A helical minibinder on the strands of a SnoaL-like protein

A phenylalanine lay in the middle of the site, on a face of β-strands bordered by acidic, basic and other aromatic side chains. It belonged to the target, a SnoaL-like domain-containing protein from Dietzia, and a 64-residue minibinder was modelled against it. All structures and binding effects described here were computed, and none was measured.

Target sequence: MKFEMPGNCGNSPRMQTVAEFARAWGEADSEFFGEWFSGEPEWAVLPGEASTSDVMNNLRGDIEELQILDVVTHGKFGSVDGTARTKSGDRLHFAHFLVFTSAAKSGKIASIRSYLVGA

Starting binder sequence: DDEEEEALRFFLQQMRRILRRLLKRGGGSKKFRKALKRIIRSFFEEMDLDDDDIDAFLDSVFAA

The predicted pose of the binder on its target:
Amino acid sequence: MKFEMPGNCGNSPRMQTVAEFARAWGEADSEFFGEWFSGEPEWAVLPGEASTSDVMNNLRGDIEELQILDVVTHGKFGSVDGTARTKSGDRLHFAHFLVFTSAAKSGKIASIRSYLVGA
Amino acid sequence: DDEEEEALRFFLQQMRRILRRLLKRGGGSKKFRKALKRIIRSFFEEMDLDDDDIDAFLDSVFAA
Repeated sequence: MKFEMPGNCGNSPRMQTVAEFARAWGEADSEFFGEWFSGEPEWAVLPGEASTSDVMNNLRGDIEELQILDVVTHGKFGSVDGTARTKSGDRLHFAHFLVFTSAAKSGKIASIRSYLVGA
Repeated sequence: DDEEEEALRFFLQQMRRILRRLLKRGGGSKKFRKALKRIIRSFFEEMDLDDDDIDAFLDSVFAA
């Protein structure tokens, strides 16, 4: 997967983790989520039908190119948005809104709200 | 303190940009806008923002 991000996304450990969340989500990198999930986090994906019992099913393995537009963090909160192109050539805009267990850089991901908008 | 308040203001400003891009690309579905507003409200409630500040922020983003 081709992965691009703005030069300012690495300003803090939390911003790096939020950017890595987007990369790992697009690549279906389960090792990242094994490290960064707090047990079984809440993960809602919108718009569409509610996701089922295994949050790891929300990972994408069909992304060919992923470009981050913004990463922002504050305390235990983070957000990232960007564009992705699938292997079939479809384009989508994504946004992820994350809540960590604490403001400390060692905090794990407790919840995720994802929005996928197709083209 | 002033640094904490500036950091929060900057975060909310960037959140507004993310949300406006999402709404622009989401096509204006009433159901989509309602669902997004509800979820973002619950997200901000965890930040201990009071309801009036949350309402003002959401009105500024969703009023288009």

That phenylalanine, target F97, was covered by binder M15, I18, L19 and L22 from helix 1 and by I40 and F43 from helix 2. Helix 1 also ran past target H74, V72, D70 and D81, while helix 2 met L46, P47, R113 and Y115. Each variant carried swaps in the binder and was compared with the template, the best design up to that point.

F32K raised the predicted affinity. In helix 2, F32 had rested against target P47, Y115 and V117. The lysine kept the P47 contact and gained a backbone hydrogen bond with Y115, suggesting that this spot suited a flexible chain with a polar tip better than a ring. This variant became the template.

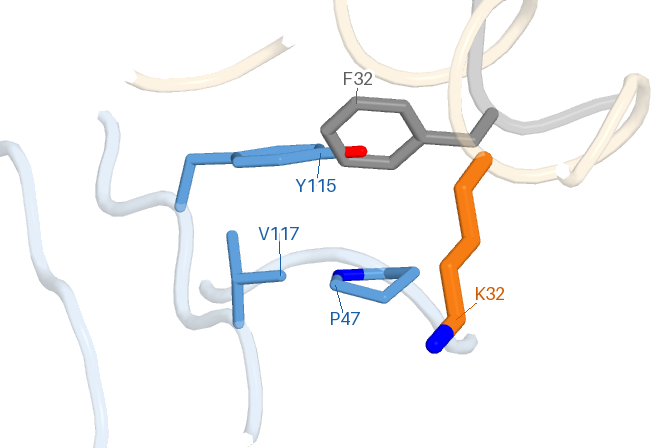
F32K beside target P47, Y115 and V117, with the old side chain gray, the new one orange and target residues blue. Each close-up shows one of several predicted models, with close polar atoms joined by dashes; the discussion ignores those that don't recur across predictions.

G26A+L36A ranked lower. Position 26, in helix 1, only grazed the target as either residue. A36 still touched target Y115, but with much less nonpolar surface than leucine offers. Thinner packing may have been the cost, though the swaps were not separated.

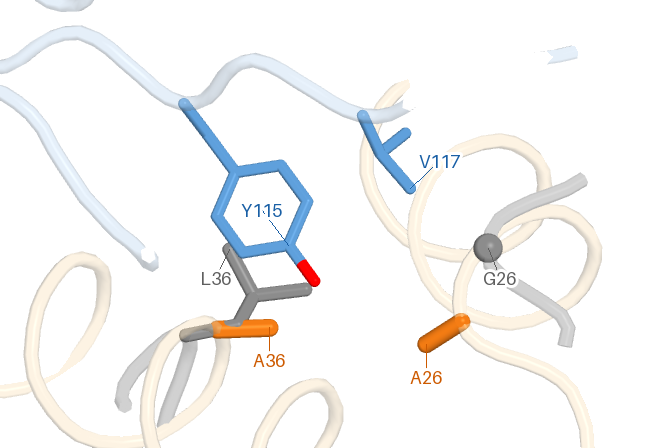
G26A+L36A near target Y115 and V117.

I18N+R21E was strongly disfavored by the calculation. In helix 1, I18 had packed against target D70, D81 and F97, whereas asparagine reached only D70. R21 had formed salt bridges with D70 and D81 and leaned on L69 and H93, but glutamate held no lasting contact. Lost hydrophobic cover and a negative charge facing the aspartates probably both mattered, even though binder R25 took up a salt bridge to D81.

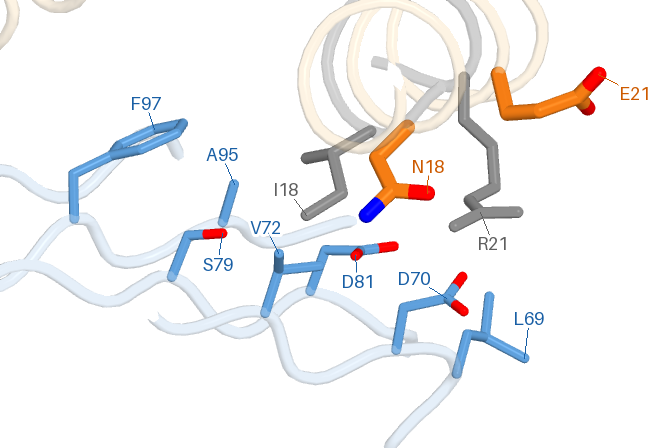
I18N+R21E with target D70, D81, F97 and their neighbors.

E4Q+K32R left the ranking about level, and the template stayed. Position 4, early in helix 1, barely reached target H74 either way. R32 lost the P47 contact but preserved the backbone hydrogen bond with Y115, so either long basic residue appeared to serve.

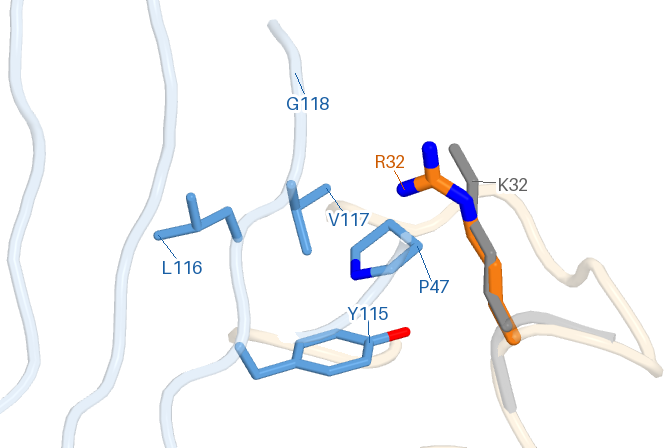
K32R near target P47, Y115 and V117.

R33A made no appreciable difference to the score and was not kept. Both side chains merely brushed target Y115 from helix 2, leaving little to lose on shortening.

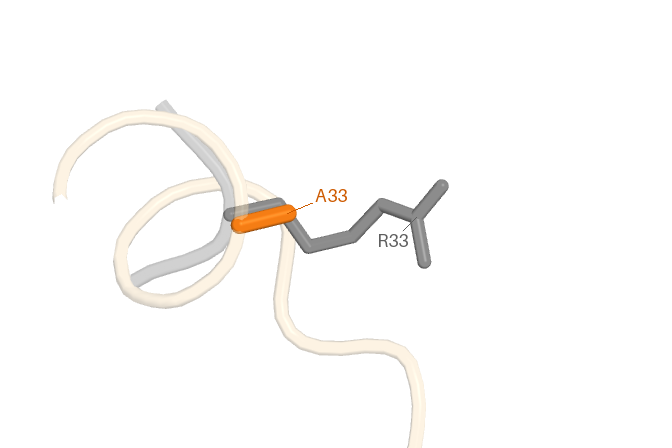
R33A, with no target residue close enough to be drawn.

L8F+M47K was expected to hurt binding. Position 8 in helix 1 still packed on target H74, and position 47, in the loop after helix 2, still met F77. Elsewhere, binder K32 lost its hold on P47 and Y115, and I40 left F97. A charge beside F77 or a bulkier ring at H74 may have shifted the fit, but the contacts did not settle which.

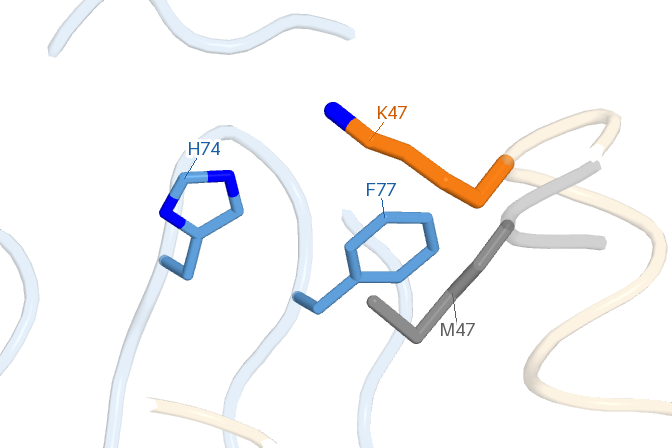
M47K with target H74 and F77.

A35K+I39L was superior by the score, and both helix 2 swaps were carried forward. A35 had hardly reached target L46, whereas lysine lay against P47 and hydrogen-bonded to its backbone. L39 retained the isoleucine's contacts with L46 and R113 but exchanged Y115 for the central F97. Either the new link to the target's loop or the altered packing could have helped.

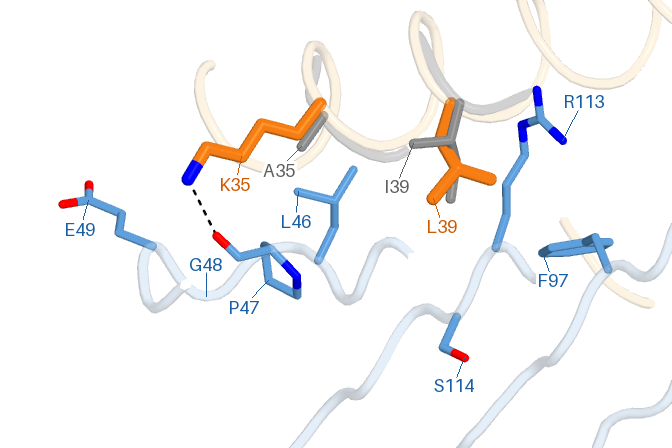
A35K+I39L among target L46, P47, F97 and R113.

With R17P+G26I, predicted affinity rose again, and the pair entered the template. Proline gave up the salt bridge from R17 to target D70 and made no steady contact of its own. At the end of helix 1, I26 packed on Y115 and V117, where glycine had offered almost nothing. Covering that nonpolar patch was the likelier benefit, since proline usually strains a helix, but neither swap was tried alone.

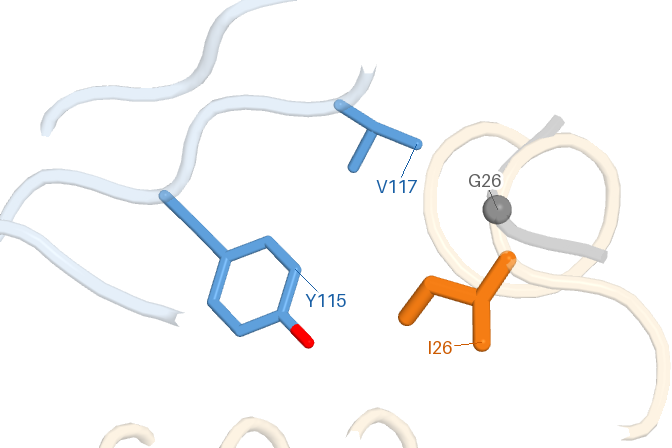
G26I beside target Y115 and V117.

L39F scored about the same as the template and was not adopted. The ring kept target L46 and R113, left F97, and spread onto A44, S114 and Y115, while binder K32 lost its contacts. The wider footprint may have balanced those losses.

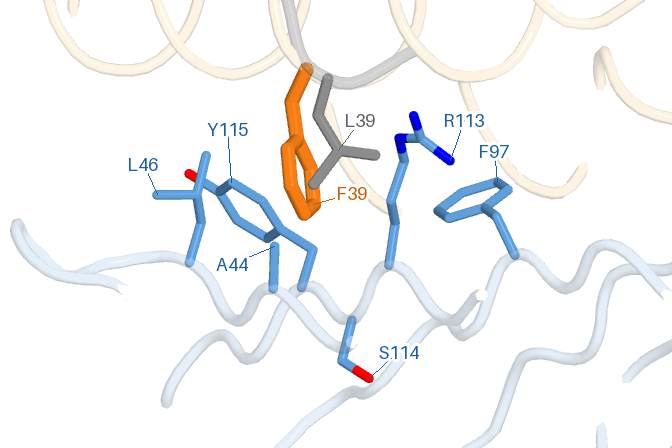
L39F among target A44, L46, F97, R113, S114 and Y115.

R25E+E46D was inferior by the score. Position 25 in helix 1 still touched target H93 and V117 despite its reversed charge. In helix 2, E46 had formed a salt bridge with R113, which the shorter aspartate did not maintain. That loss was a plausible cause, as was extra negative charge in the region of target D81.

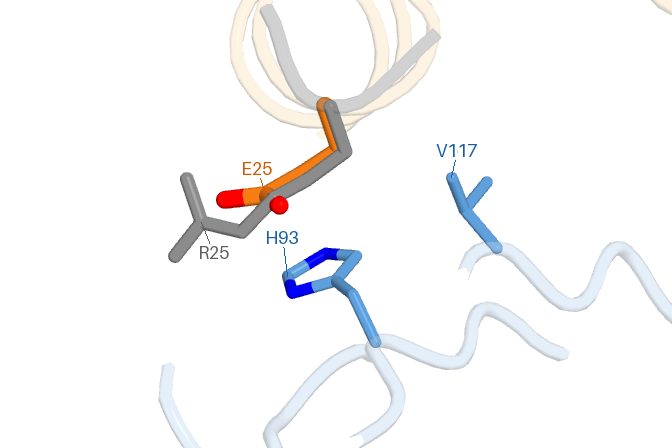
R25E beside target H93 and V117.

I18W+R25F ranked far lower. The variant could not be placed on the target with confidence, so its contacts were unknown. I18 had fitted among target D70, S79, D81 and F97, where tryptophan may have been too large, although replacing R25 over H93 and V117 could also have contributed.

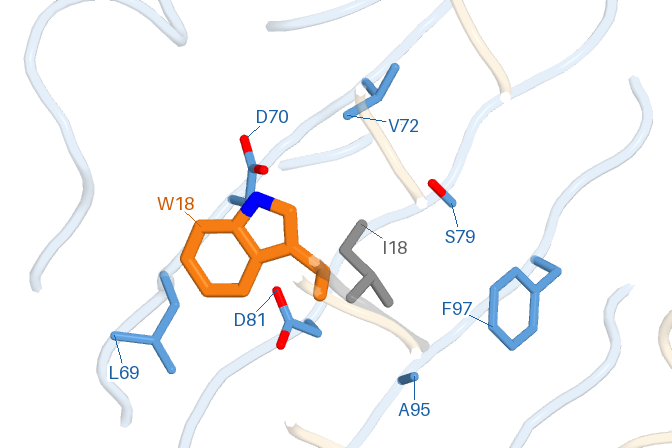
I18W near target D70, S79, D81 and F97, with the variant laid onto the template's pose.

K31Y+K35T was essentially neutral in the calculation and was set aside. T35 lost the lysine's contacts with target L46 and P47 and hydrogen-bonded to Y115 instead. Y31, replacing a helix 2 lysine that had scarcely touched E49, took over the hydrogen bond to the P47 backbone. Apparently that bond could be supplied from either position.

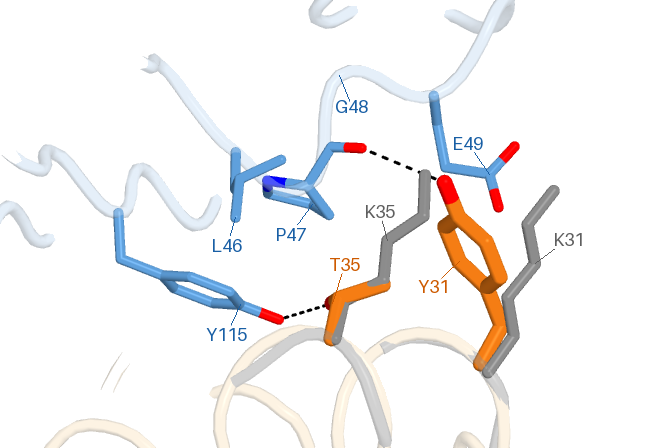
K31Y+K35T near target L46, P47, E49 and Y115.

For L22D+S42Y, predicted affinity fell steeply, and no reliable binding arrangement emerged. L22 had packed on target H93 and A95, and S42 in helix 2 had hydrogen-bonded to R113. Burying a carboxylate is costly, especially near another such as target D81, and tyrosine may have crowded the space serine occupied. Either could account for the result.

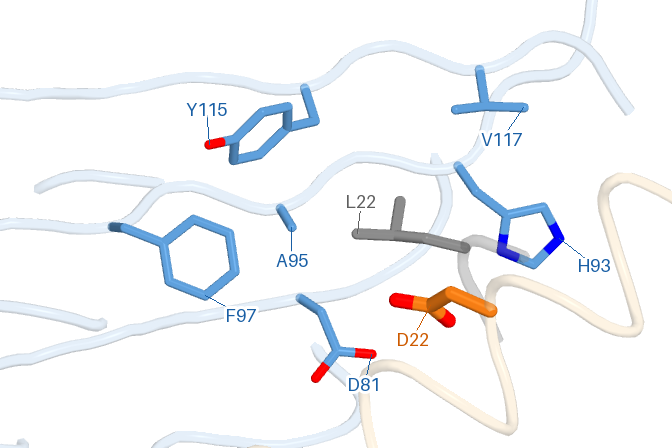
L22D with target D81, H93, A95, F97 and their neighbors.

L36F neither rose nor fell appreciably in rank, so leucine stayed. The ring packed on target Y115 as leucine had. Binder K32 and K35 lost their hydrogen bonds to the target while L22 gained contact with F97, which suggested a rearrangement with little net effect.

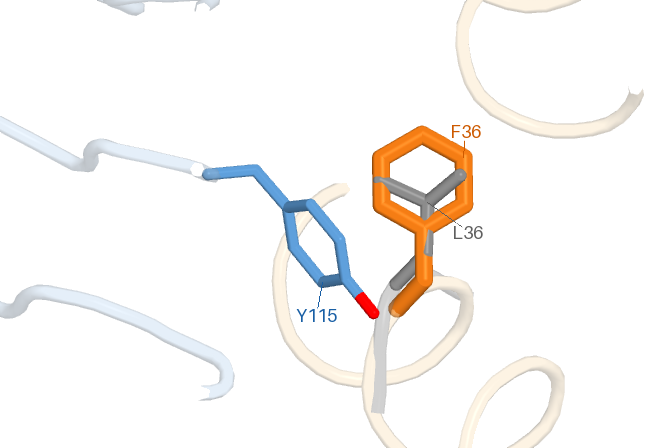
L36F beside target Y115.

L39I, a return to the starting residue, was disfavored. Isoleucine held target L46 and touched Y115 but lost F97 and R113, and binder K32 disengaged. Because the two residues are isomers, the result pointed to shape: leucine branches farther from the backbone. It also supported a real contribution from the earlier I39L swap.

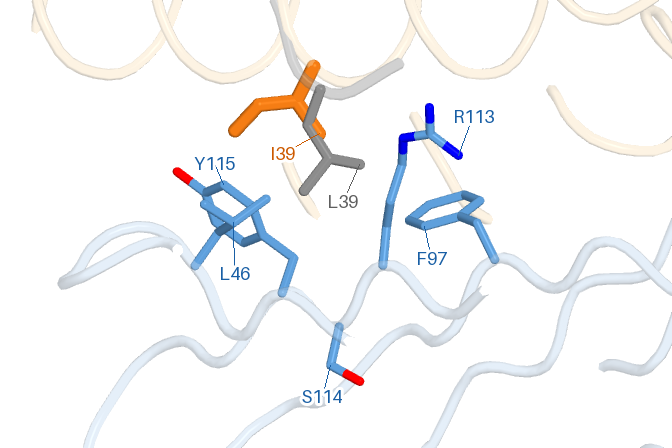
L39I among target L46, F97, R113 and Y115.

Q14K had no clear effect on predicted affinity and was dropped. Both residues lay against target V72 from helix 1, presumably through their methylene groups, with the terminal group mattering little.

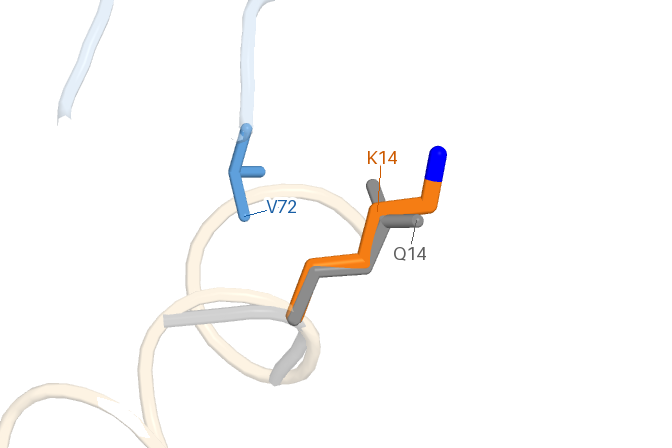
Q14K beside target V72.

A7L+L39V ranked below the template. In helix 1, L7 packed on target H74, which alanine had only skimmed. V39 behaved like isoleucine, touching L46 and Y115 but missing F97 and R113, and the added contact at H74 apparently did not compensate.

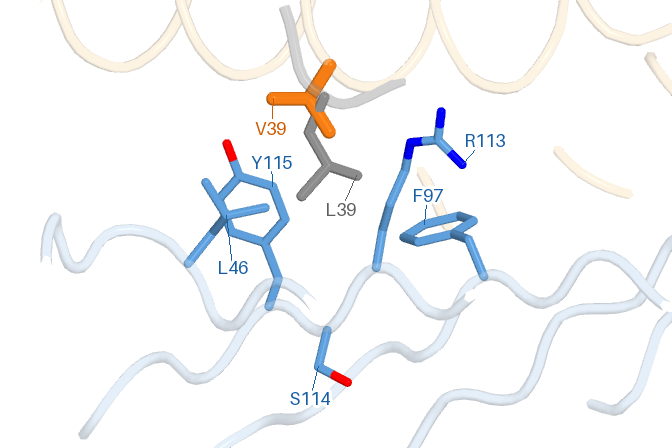
L39V among target L46, F97, R113 and Y115.

L39T was also expected to hurt. Threonine likewise contacted target L46 and Y115 in place of F97 and R113, and binder I26 and K32 came away from Y115. Isoleucine, valine and threonine all branch at the β-carbon, which probably limited their reach, whereas leucine and phenylalanine both extended to R113 in this template.

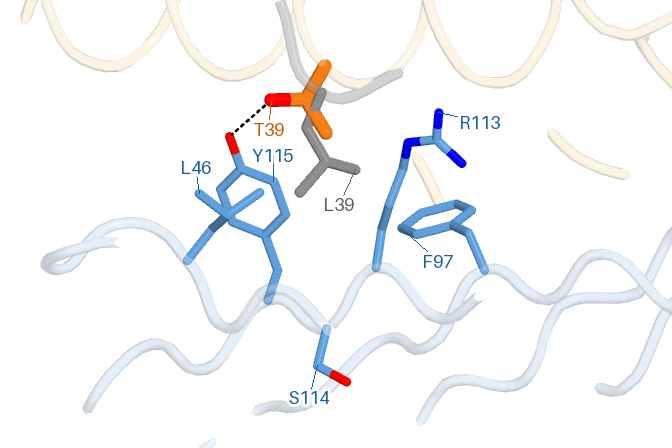
L39T with target L46, F97, R113 and Y115.

I18L+I40A roughly tied with the template and was not retained. L18 kept target D81 and F97 while releasing D70 and S79. A40 no longer reached F97 from helix 2, suggesting that this contact was dispensable while other residues covered the ring.

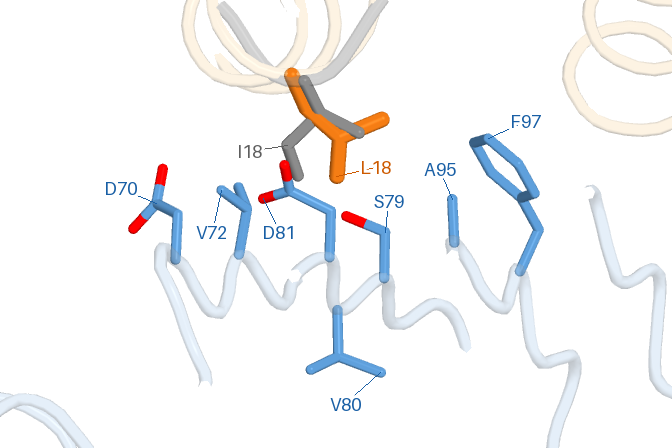
I18L near target D70, S79, D81 and F97.

The best design overall carried R17P+G26I+F32K+A35K+I39L. It ranked far above the starting binder, and its interface was predicted with confidence.

Final binder sequence: DDEEEEALRFFLQQMRPILRRLLKRIGGSKKKRKKLKRLIRSFFEEMDLDDDDIDAFLDSVFAA

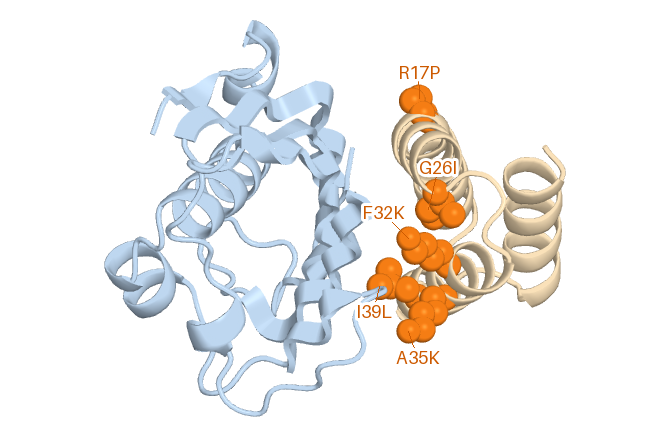
The final complex, with the target pale blue, the binder pale orange and side chains that differ from the start as orange spheres.

For this target, the predictions favored a hydrophobic center over F97 and the neighboring strands, supplied by binder M15, I18, L19, L22, L39 and F43. Position 18 accommodated a medium aliphatic side chain, and position 39 preferred leucine or phenylalanine to β-branched residues. Substantial nonpolar side chains at 26 and 36 suited the patch around target Y115, while binder L8, F11 and M47 covered the end formed by H74 and F77.

Around that center, the favored designs paired binder R21 with target D70 and D81, and binder S42 and E46 with R113. They placed a long basic residue at 32 and a hydrogen-bond donor within reach of the P47 backbone. Binder positions 14 and 33 tolerated the swaps tried. The calculations argued against acids at 21 or 22, a polar or very bulky residue at 18, and shortening at 36 or 46, with the caution that each of these was seen only alongside another swap.